# Fitting a nanobody to a helix and its neighbouring loops

How can a binder grip a surface where charged, polar and greasy groups lie side by side? Covering a nonpolar side chain sheds water favorably, but covering a polar group is costly unless the binder supplies a new partner. This site on a TIGR00730 family Rossmann fold protein from Listeria poses both problems, across helical surface and nearby loops.

Target sequence: MMKVCVYCGSNPGNSPIYREQTKLLAKALSDKKCDLVYGGGRLGLMGTIANEMLFYKRSVTGVMPSGLFRSELLHHGLTELVEVSTIPERKSEMMRLSDAFIAMPGGYGTFEEISEVLSYAQLGLHQKPIAFFNVNGFYDGFLKWINACIENGFIPSGQDQLFILESDPKQLVEKLFTYQPPKKVNKWQELDSQKNESGA

Starting nanobody (VHH): QVQLVESGGALVQPGGSLRLSCAASGFTSPPYAYRWYRQAPGKEREWVAGMRVDDGFTSYEDSVKGRFTISRDDARNTVYLQMNSLKPEDTAVYYCNVLEYRNYWGQGTQVTVSS

In silico complex, binder last:
Amino acid sequence: MMKVCVYCGSNPGNSPIYREQTKLLAKALSDKKCDLVYGGGRLGLMGTIANEMLFYKRSVTGVMPSGLFRSELLHHGLTELVEVSTIPERKSEMMRLSDAFIAMPGGYGTFEEISEVLSYAQLGLHQKPIAFFNVNGFYDGFLKWINACIENGFIPSGQDQLFILESDPKQLVEKLFTYQPPKKVNKWQELDSQKNESGA
Amino acid sequence: QVQLVESGGALVQPGGSLRLSCAASGFTSPPYAYRWYRQAPGKEREWVAGMRVDDGFTSYEDSVKGRFTISRDDARNTVYLQMNSLKPEDTAVYYCNVLEYRNYWGQGTQVTVSS
């Protein structure tokens, strides 16, 4: 049983397609008997993914900072609530509880959360699958940015294989189960080279 | 205040039919989904059927597929479970449930299938 962390915001977006695709993602996760870990909110795409997973009888775990959010914004019908003290602890606990990570379309918070997971994977701190749900090309710009990073030497060649970019929800979920992390045998060599050159 | 009141439970013979009702009140907006659960003596409560409100999609536990039908009457704010071809193993207390940002439960209605 795979626990999948889904990062998404409280906004539903400006088109019904985001809600529709969220429901299809939940169906795909449920068909693969995945359980959900998420931020615990009841609004927007957060509420949609939680309610869909509960509808399909999957376990839904919310990770919430105690006393930091108004009760009316929280989902109180979850399978499990994990309370933490701070927003950094919320992110850390969501990562610890999960076997895989999906970013839904979203804003700064969603991007910050998935980027931290991606950064940890680059450092070799975990080998878990990371996916961007590319609804209507929502993350095409991110792929362009990654390619620019590789082209200009800020990310090693091949590091774009750390994540899955997929528009079809069924294919996205299947790829979580077949994911093979890229080789990273040279990570310590890279750090040693930078240290010797910079003297820092 | 949200309230769910089940009715229609009875003693029936194997092969018989029953229709359970769940009167829902106190909602200010449509909930996300309606569900039926059941609990046999000495067993955990188990999901039986569900209906998503926005598109009417229904789903059933394998042992009741083709025999049970969940439906809703919007005018009466009532959810139904039509149970056909009843078997002794369907004997349980049946609960109505509303899925929203909280779970709301009724008190249950007893269905007994006995020859």

All structures and changes in binding described here are computed, and none has been checked by experiment. Residues are numbered sequentially along each chain, without an antibody numbering scheme.

The target's helices present Lys23, Asn51, Glu52, Leu54, Phe55 and Tyr56, while its loops present Arg42, Lys57 and His75 to Gly77. The nanobody's CDR1 and CDR2 loops initially face the helical part, and CDR3 reaches the target's loops. Each trial makes replacements in the binder and is compared with the parent, the best design so far.

## Trial 1: F57V

With F57V, the design ranks worse. The parent's Phe57, in CDR2, rests against the target's Phe55, whereas the variant has no reliable docked position. Valine is also hydrophobic, but probably lacks the reach and flat face to cover that ring.

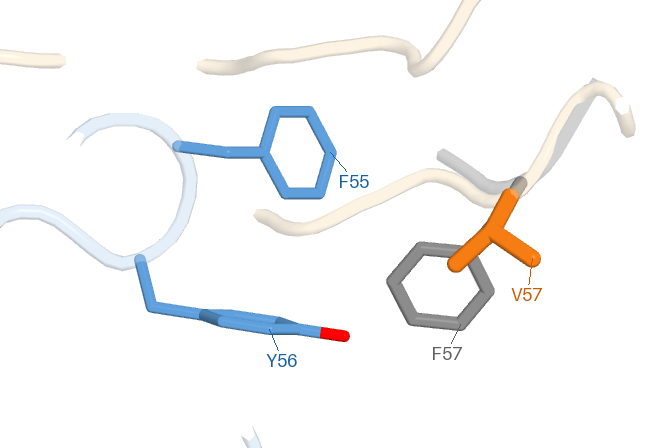
F57V beside target Phe55 and Tyr56, with the old side chain gray, the new one orange and target residues blue. In every panel, a dashed line is a polar contact in that particular model; the text follows the consensus of the predictions, so the two can differ.

## Trial 2: A33Y+D55Q+E100T

The modelled interaction gets weaker with A33Y+D55Q+E100T. In the parent, Ala33 of CDR1 sits against target Phe55, Asp55 of CDR2 grazes target Lys23, and the backbone of CDR3's Glu100 hydrogen-bonds to target His75. The variant cannot be placed with confidence. Tyrosine may crowd the space that alanine fills, though the replacements are not tested separately.

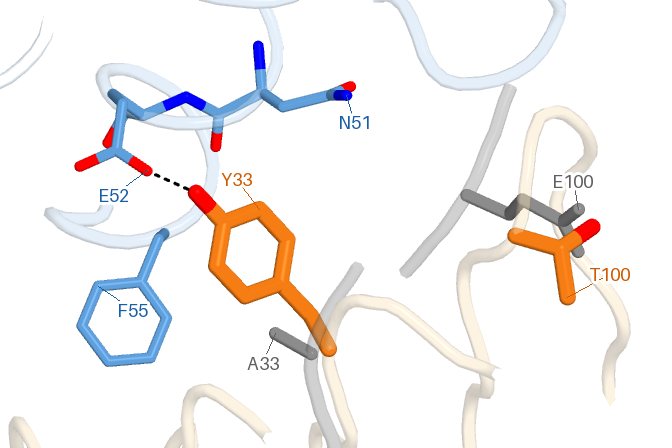
A33Y and E100T with target Asn51, Glu52 and Phe55.

## Trial 3: E100D+R102Y

Predicted affinity increases with E100D+R102Y, which becomes the parent. In CDR3, Arg102 only skims target His76 and Gly77, while Tyr102 lies against His76. Asp100 gives up the backbone hydrogen bond to target His75, keeping slight contact with it and Asn51. The binder's Arg35 and Asn103 also lose their bonds to the target backbone. The new ring packing may outweigh these losses, but neither replacement can be credited alone.

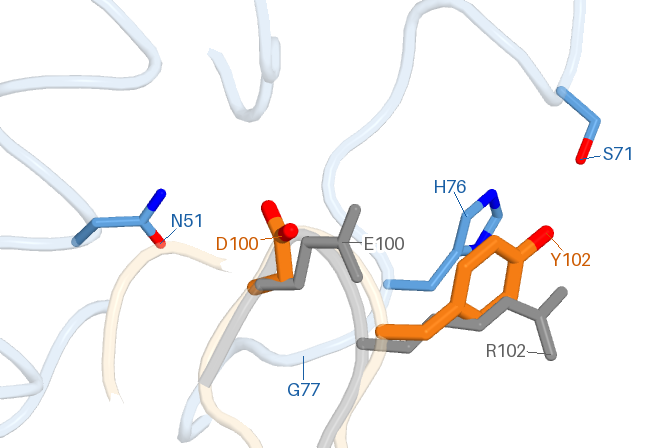
R102Y and E100D with target Asn51, Ser71, His76 and Gly77.

## Trial 4: D54S+Y101D

D54S+Y101D ranks far worse. The parent's Asp54, in CDR2, forms a salt bridge with target Lys23. Its Tyr101, in CDR3, leans on target Arg42 and His75 and pairs backbone to backbone with His76 and Gly77. No dependable complex emerges for the variant. Aspartate could in principle make the same backbone bonds, but the ring may be what holds the loop in position.

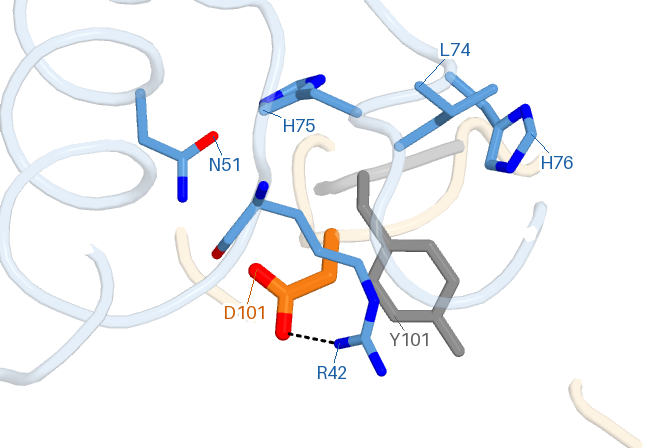
Y101D with target Arg42, His75 and His76.

## Trial 5: Y32K+G50D

Y32K+G50D brings a large decrease in predicted affinity. The parent's Tyr32, in CDR1, covers target Asn51 and Glu52 and hydrogen-bonds to the latter, while its Gly50, in CDR2, just brushes target Phe55. The variant's placement is uncertain. Lysine complements glutamate's charge but has no ring, and aspartate may be hard to accommodate beside a nonpolar group.

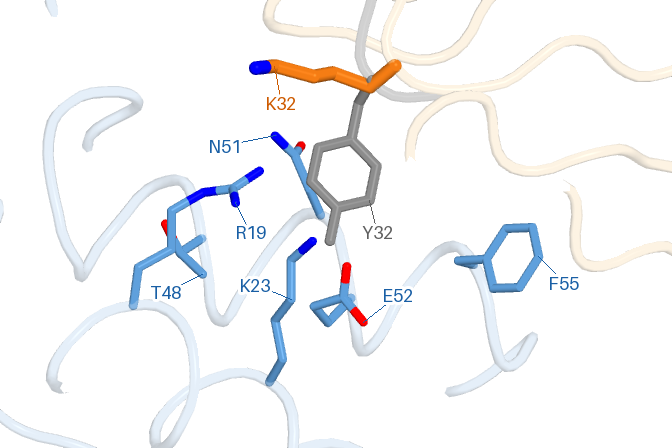
Y32K with target Asn51, Glu52 and Phe55.

## Trial 6: R35Y+D54E+L99Y

With R35Y+D54E+L99Y, the modelled interaction gets much weaker. In the parent, Arg35 of CDR1 hardly reaches target Leu54, Asp54 pairs with target Lys23, and Leu99 of CDR3 nestles against target Leu54 and Phe55. The variant finds no convincing fit. Glutamate preserves the charge, so crowding by the tyrosines is a plausible but unproven cause.

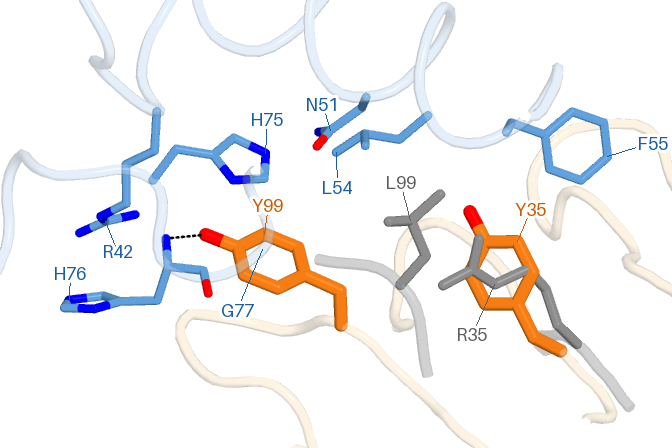
L99Y and R35Y with target Asn51, Leu54 and Phe55.

## Trial 7: D54Y

D54Y ranks better and is carried forward. The binder trades its salt bridge to target Lys23 for a ring that lies against Lys23 and Glu52, with a hydrogen bond to Glu52. Binder Arg52 stops packing against that glutamate but keeps its salt bridge. An exposed ion pair often contributes little because water competes for both charges. Tyrosine probably offers more by covering the side chains' carbon stems while satisfying a carboxylate.

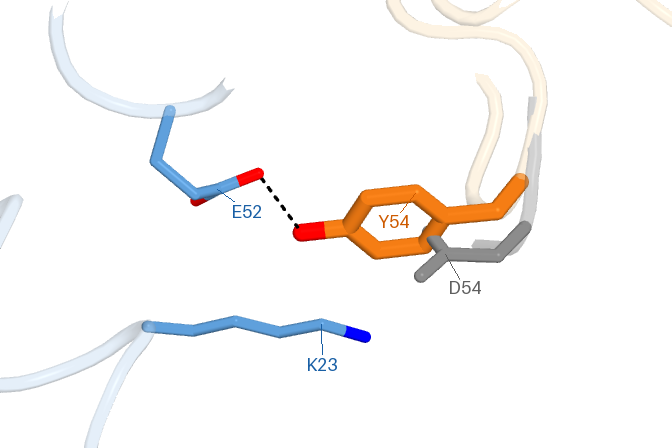
D54Y with target Lys23 and Glu52.

## Trial 8: Y32H+R52V

Predicted affinity decreases sharply with Y32H+R52V. In the parent, Arg52 of CDR2 pairs with target Glu52, lies along Phe55 and hydrogen-bonds to Tyr56. Valine can make neither polar interaction, and histidine may be too short to reproduce binder Tyr32's bond to the same glutamate. The variant has no trustworthy binding geometry, and either loss could be responsible.

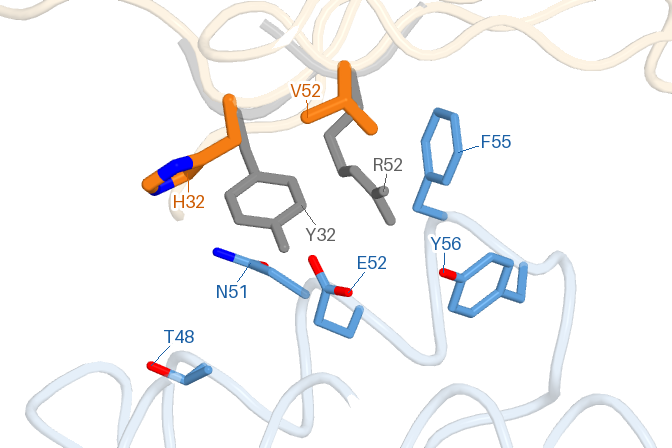
Y32H and R52V, laid onto the parent's pose, with target Asn51, Glu52, Phe55 and Tyr56.

## Trial 9: S59Q+N103Q

S59Q+N103Q makes the modelled interaction stronger, giving a new parent. In CDR2, Ser59 scarcely meets target Phe55, whereas Gln59 rests on both Phe55 and Tyr56. In CDR3, Gln103 turns Asn103's glancing contact with target Gly77 into packing and a hydrogen bond to its backbone. Both longer side chains appear to close gaps, although their shares of the gain are unknown.

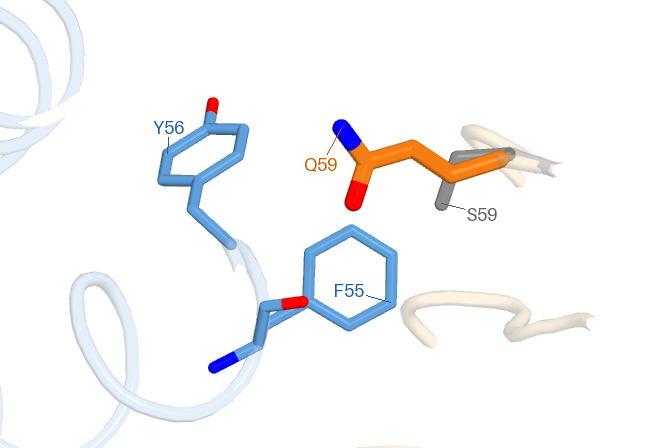
S59Q with target Phe55 and Tyr56.

## Trial 10: R52F+Y102Q

The R52F+Y102Q variant ranks far worse. It yields no reliable complex. Phenylalanine might still cover target Phe55, but cannot replace the arginine's bonds to target Glu52 and Tyr56. Gln102 also removes the binder ring that lies on target His76, so the cause is not isolated.

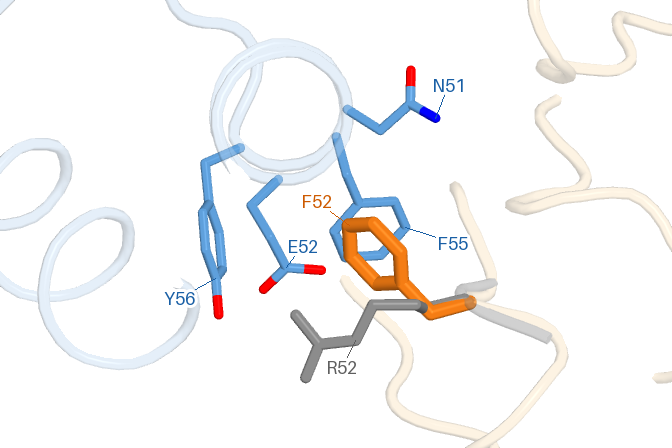
R52F, laid onto the parent's pose, with target Glu52, Phe55 and Tyr56.

## Trial 11: R35P+L99F

Predicted affinity decreases with R35P+L99F. Binder Pro35 loses arginine's faint contact with target Leu54, while Phe99 retains leucine's contacts with target Leu54 and Phe55 and adds Asn51. Binder Gln59 gains a hydrogen bond to the target's Phe55 backbone, and Asp100 gains one to Asn51, though Gln103 no longer packs against Gly77. These contacts do not explain the decline. Proline may disturb the nanobody's own strand.

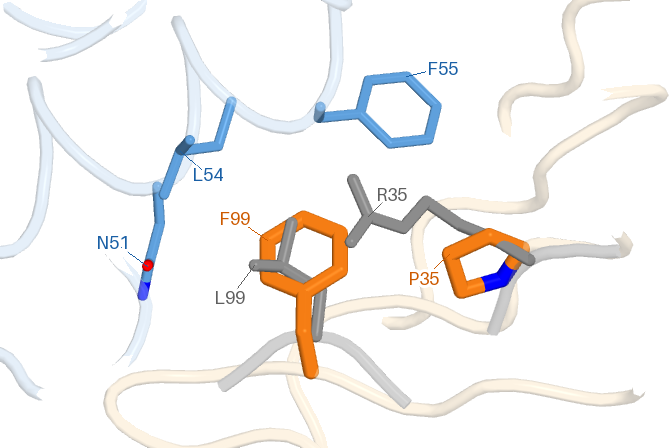
L99F and R35P with target Asn51, Leu54 and Phe55.

## Trial 12: R52V+Y102E

R52V+Y102E leaves the modelled interaction much weaker. Valine again removes the arginine's links to target Glu52 and Tyr56, glutamate replaces the ring against target His76, and the docking becomes uncertain. Valine at binder position 52 has now fared badly with different companion replacements, which suggests that the arginine matters.

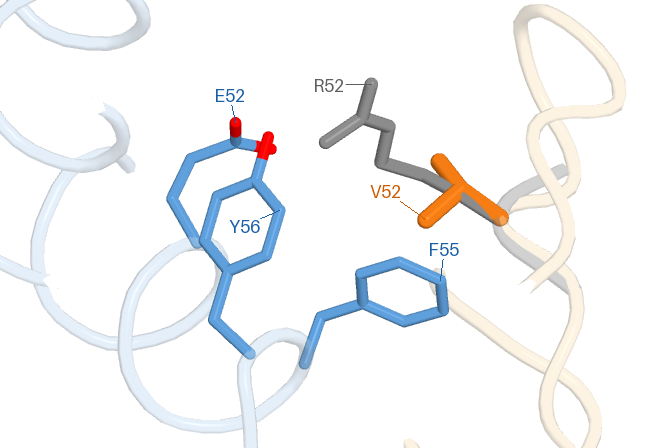
R52V, laid onto the parent's pose, with target Glu52, Phe55 and Tyr56.

## Trial 13: R52L+Y54E+Q103T

With R52L+Y54E+Q103T, the design ranks far worse. No clear binding arrangement remains. The parent's Arg52 and Tyr54 both bond to target Glu52, and the variant substitutes a nonpolar group and a potentially repulsive negative charge. Threonine may also fall short of target Gly77, which binder Gln103 reaches.

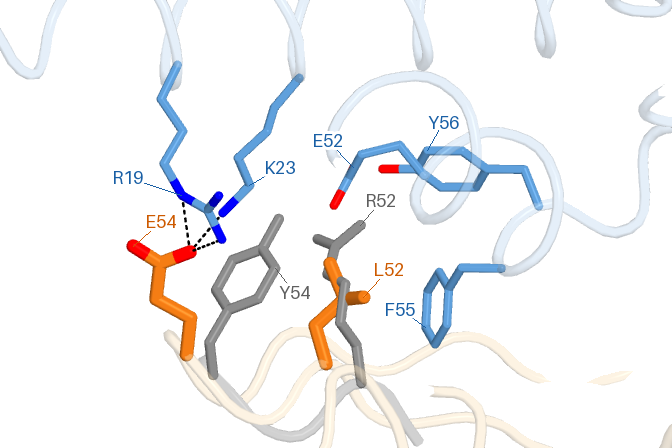
R52L and Y54E with target Lys23, Glu52, Phe55 and Tyr56.

## Trial 14: Y32L

Y32L alone causes a large decrease in predicted affinity. The parent's packing on target Asn51 and Glu52, and its hydrogen bond to Glu52, give way to an unreliable model of the complex. Hydrophobic bulk is apparently insufficient here. Together with the lysine and histidine variants, this suggests a need for tyrosine's long, flat shape and terminal hydroxyl.

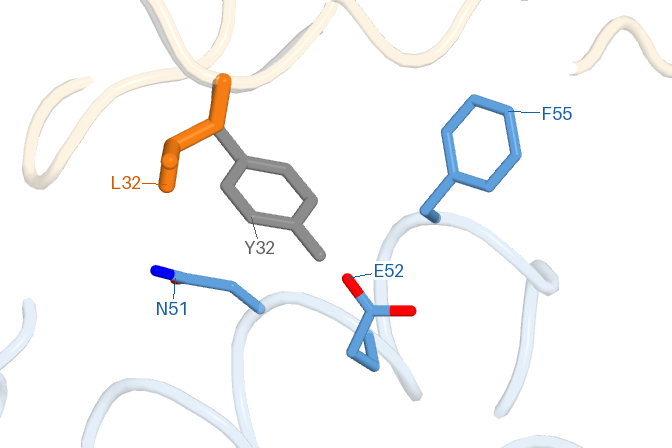
Y32L with target Asn51, Glu52 and Phe55.

## Trial 15: R35K+D100T+Y102I

R35K+D100T+Y102I strengthens the modelled interaction and becomes the parent. Binder Lys35, like arginine, only grazes target Leu54. Thr100 forms a backbone hydrogen bond to target Asn51, which aspartate hardly touched, while Ile102 exchanges packing on target His76 for light contact with His75 to Gly77. Binder Leu99 shifts its packing from target Phe55 to Asn51, and Tyr101 regains a backbone bond to His75.

CDR3 may simply settle better as a whole. Evidently position 102 need not be aromatic, and Thr100, also present in trial 2, can belong to an improved design.

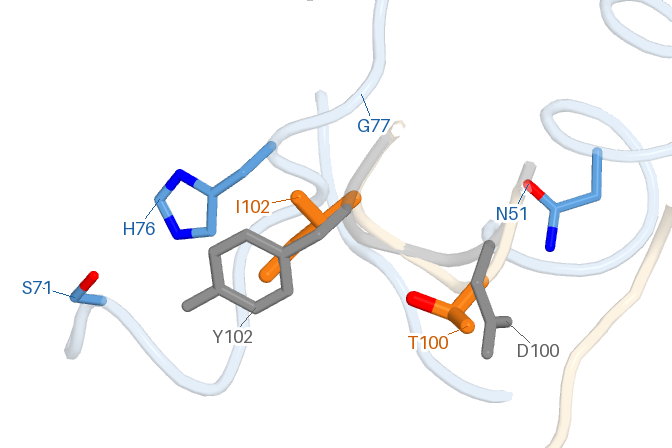
Y102I and D100T with target Asn51, Ser71, His76 and Gly77.

## Trial 16: Y32Q+Y54L+T100E

The modelled interaction gets much weaker with Y32Q+Y54L+T100E. Both binder tyrosines that hydrogen-bond to target Glu52 disappear, and the variant cannot be docked confidently. Glutamate also replaces the threonine whose backbone bonds to target Asn51. Since the starting design accommodates Glu100, the lost rings are the likelier cause.

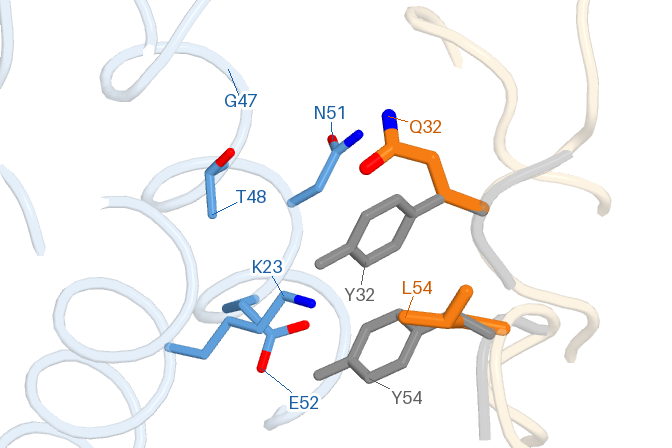
Y32Q and Y54L, laid onto the parent's pose, with target Lys23, Asn51 and Glu52.

## Trial 17: L99F+T100M

L99F+T100M ranks far worse. In the parent, Leu99 fits against target Asn51 and Leu54, and Thr100's backbone bonds to Asn51. The variant has no well-defined placement. Larger neighbouring side chains may displace CDR3. Phe99 also appears in the lower-ranking trial 11, but is never tested alone.

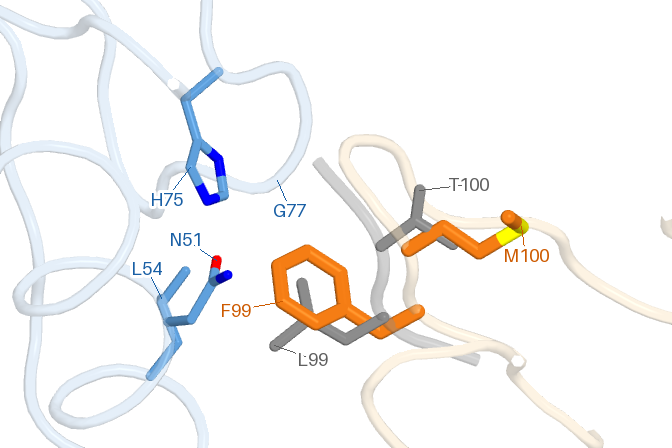
L99F and T100M with target Asn51, Leu54, His75 and Gly77.

## The final design

The best design comes from trial 15 and carries R35K+D54Y+S59Q+E100T+R102I+N103Q relative to the start. It ranks far better than the starting nanobody, and its interface is predicted with confidence.

Final sequence: QVQLVESGGALVQPGGSLRLSCAASGFTSPPYAYKWYRQAPGKEREWVAGMRVYDGFTQYEDSVKGRFTISRDDARNTVYLQMNSLKPEDTAVYYCNVLTYIQYWGQGTQVTVSS

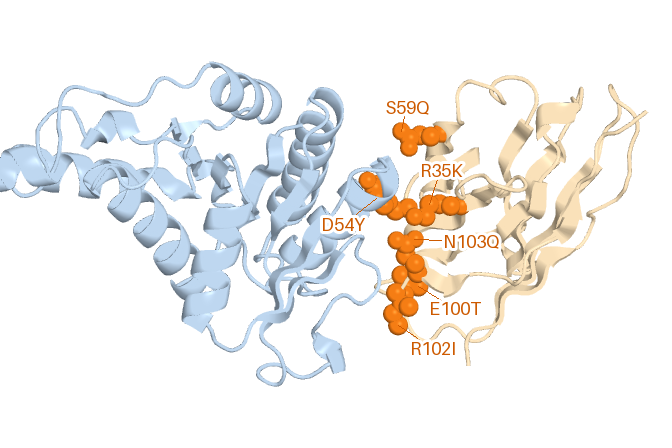
The whole final complex, with the target pale blue, the binder pale orange and side chains that differ from the start as orange spheres.

## What this target wants from a binder

The predictions favor surrounding target Glu52 with hydrogen-bond donors that also pack against the helical surface: binder Tyr32, Arg52 and Tyr54. Single replacements support both tyrosines, while the case for arginine rests on combined changes. Target Phe55 suits broad or long side chains, supplied by binder Phe57, Arg52 and Gln59. The framework's Trp47 adds packing on target Lys57.

In CDR3, the models favor compact Leu99 and Thr100 near target Asn51, aromatic Tyr101 against Arg42 and His75 with backbone pairing to His76 and Gly77, and Gln103 reaching Gly77. Position 102 appears more flexible in its requirements.

The predictions argue against stripping polar partners from target Glu52 or shrinking binder Phe57. More tentatively, they discourage bulky rings at binder positions 33 and 99, proline at 35, and aspartate at 50 or 101.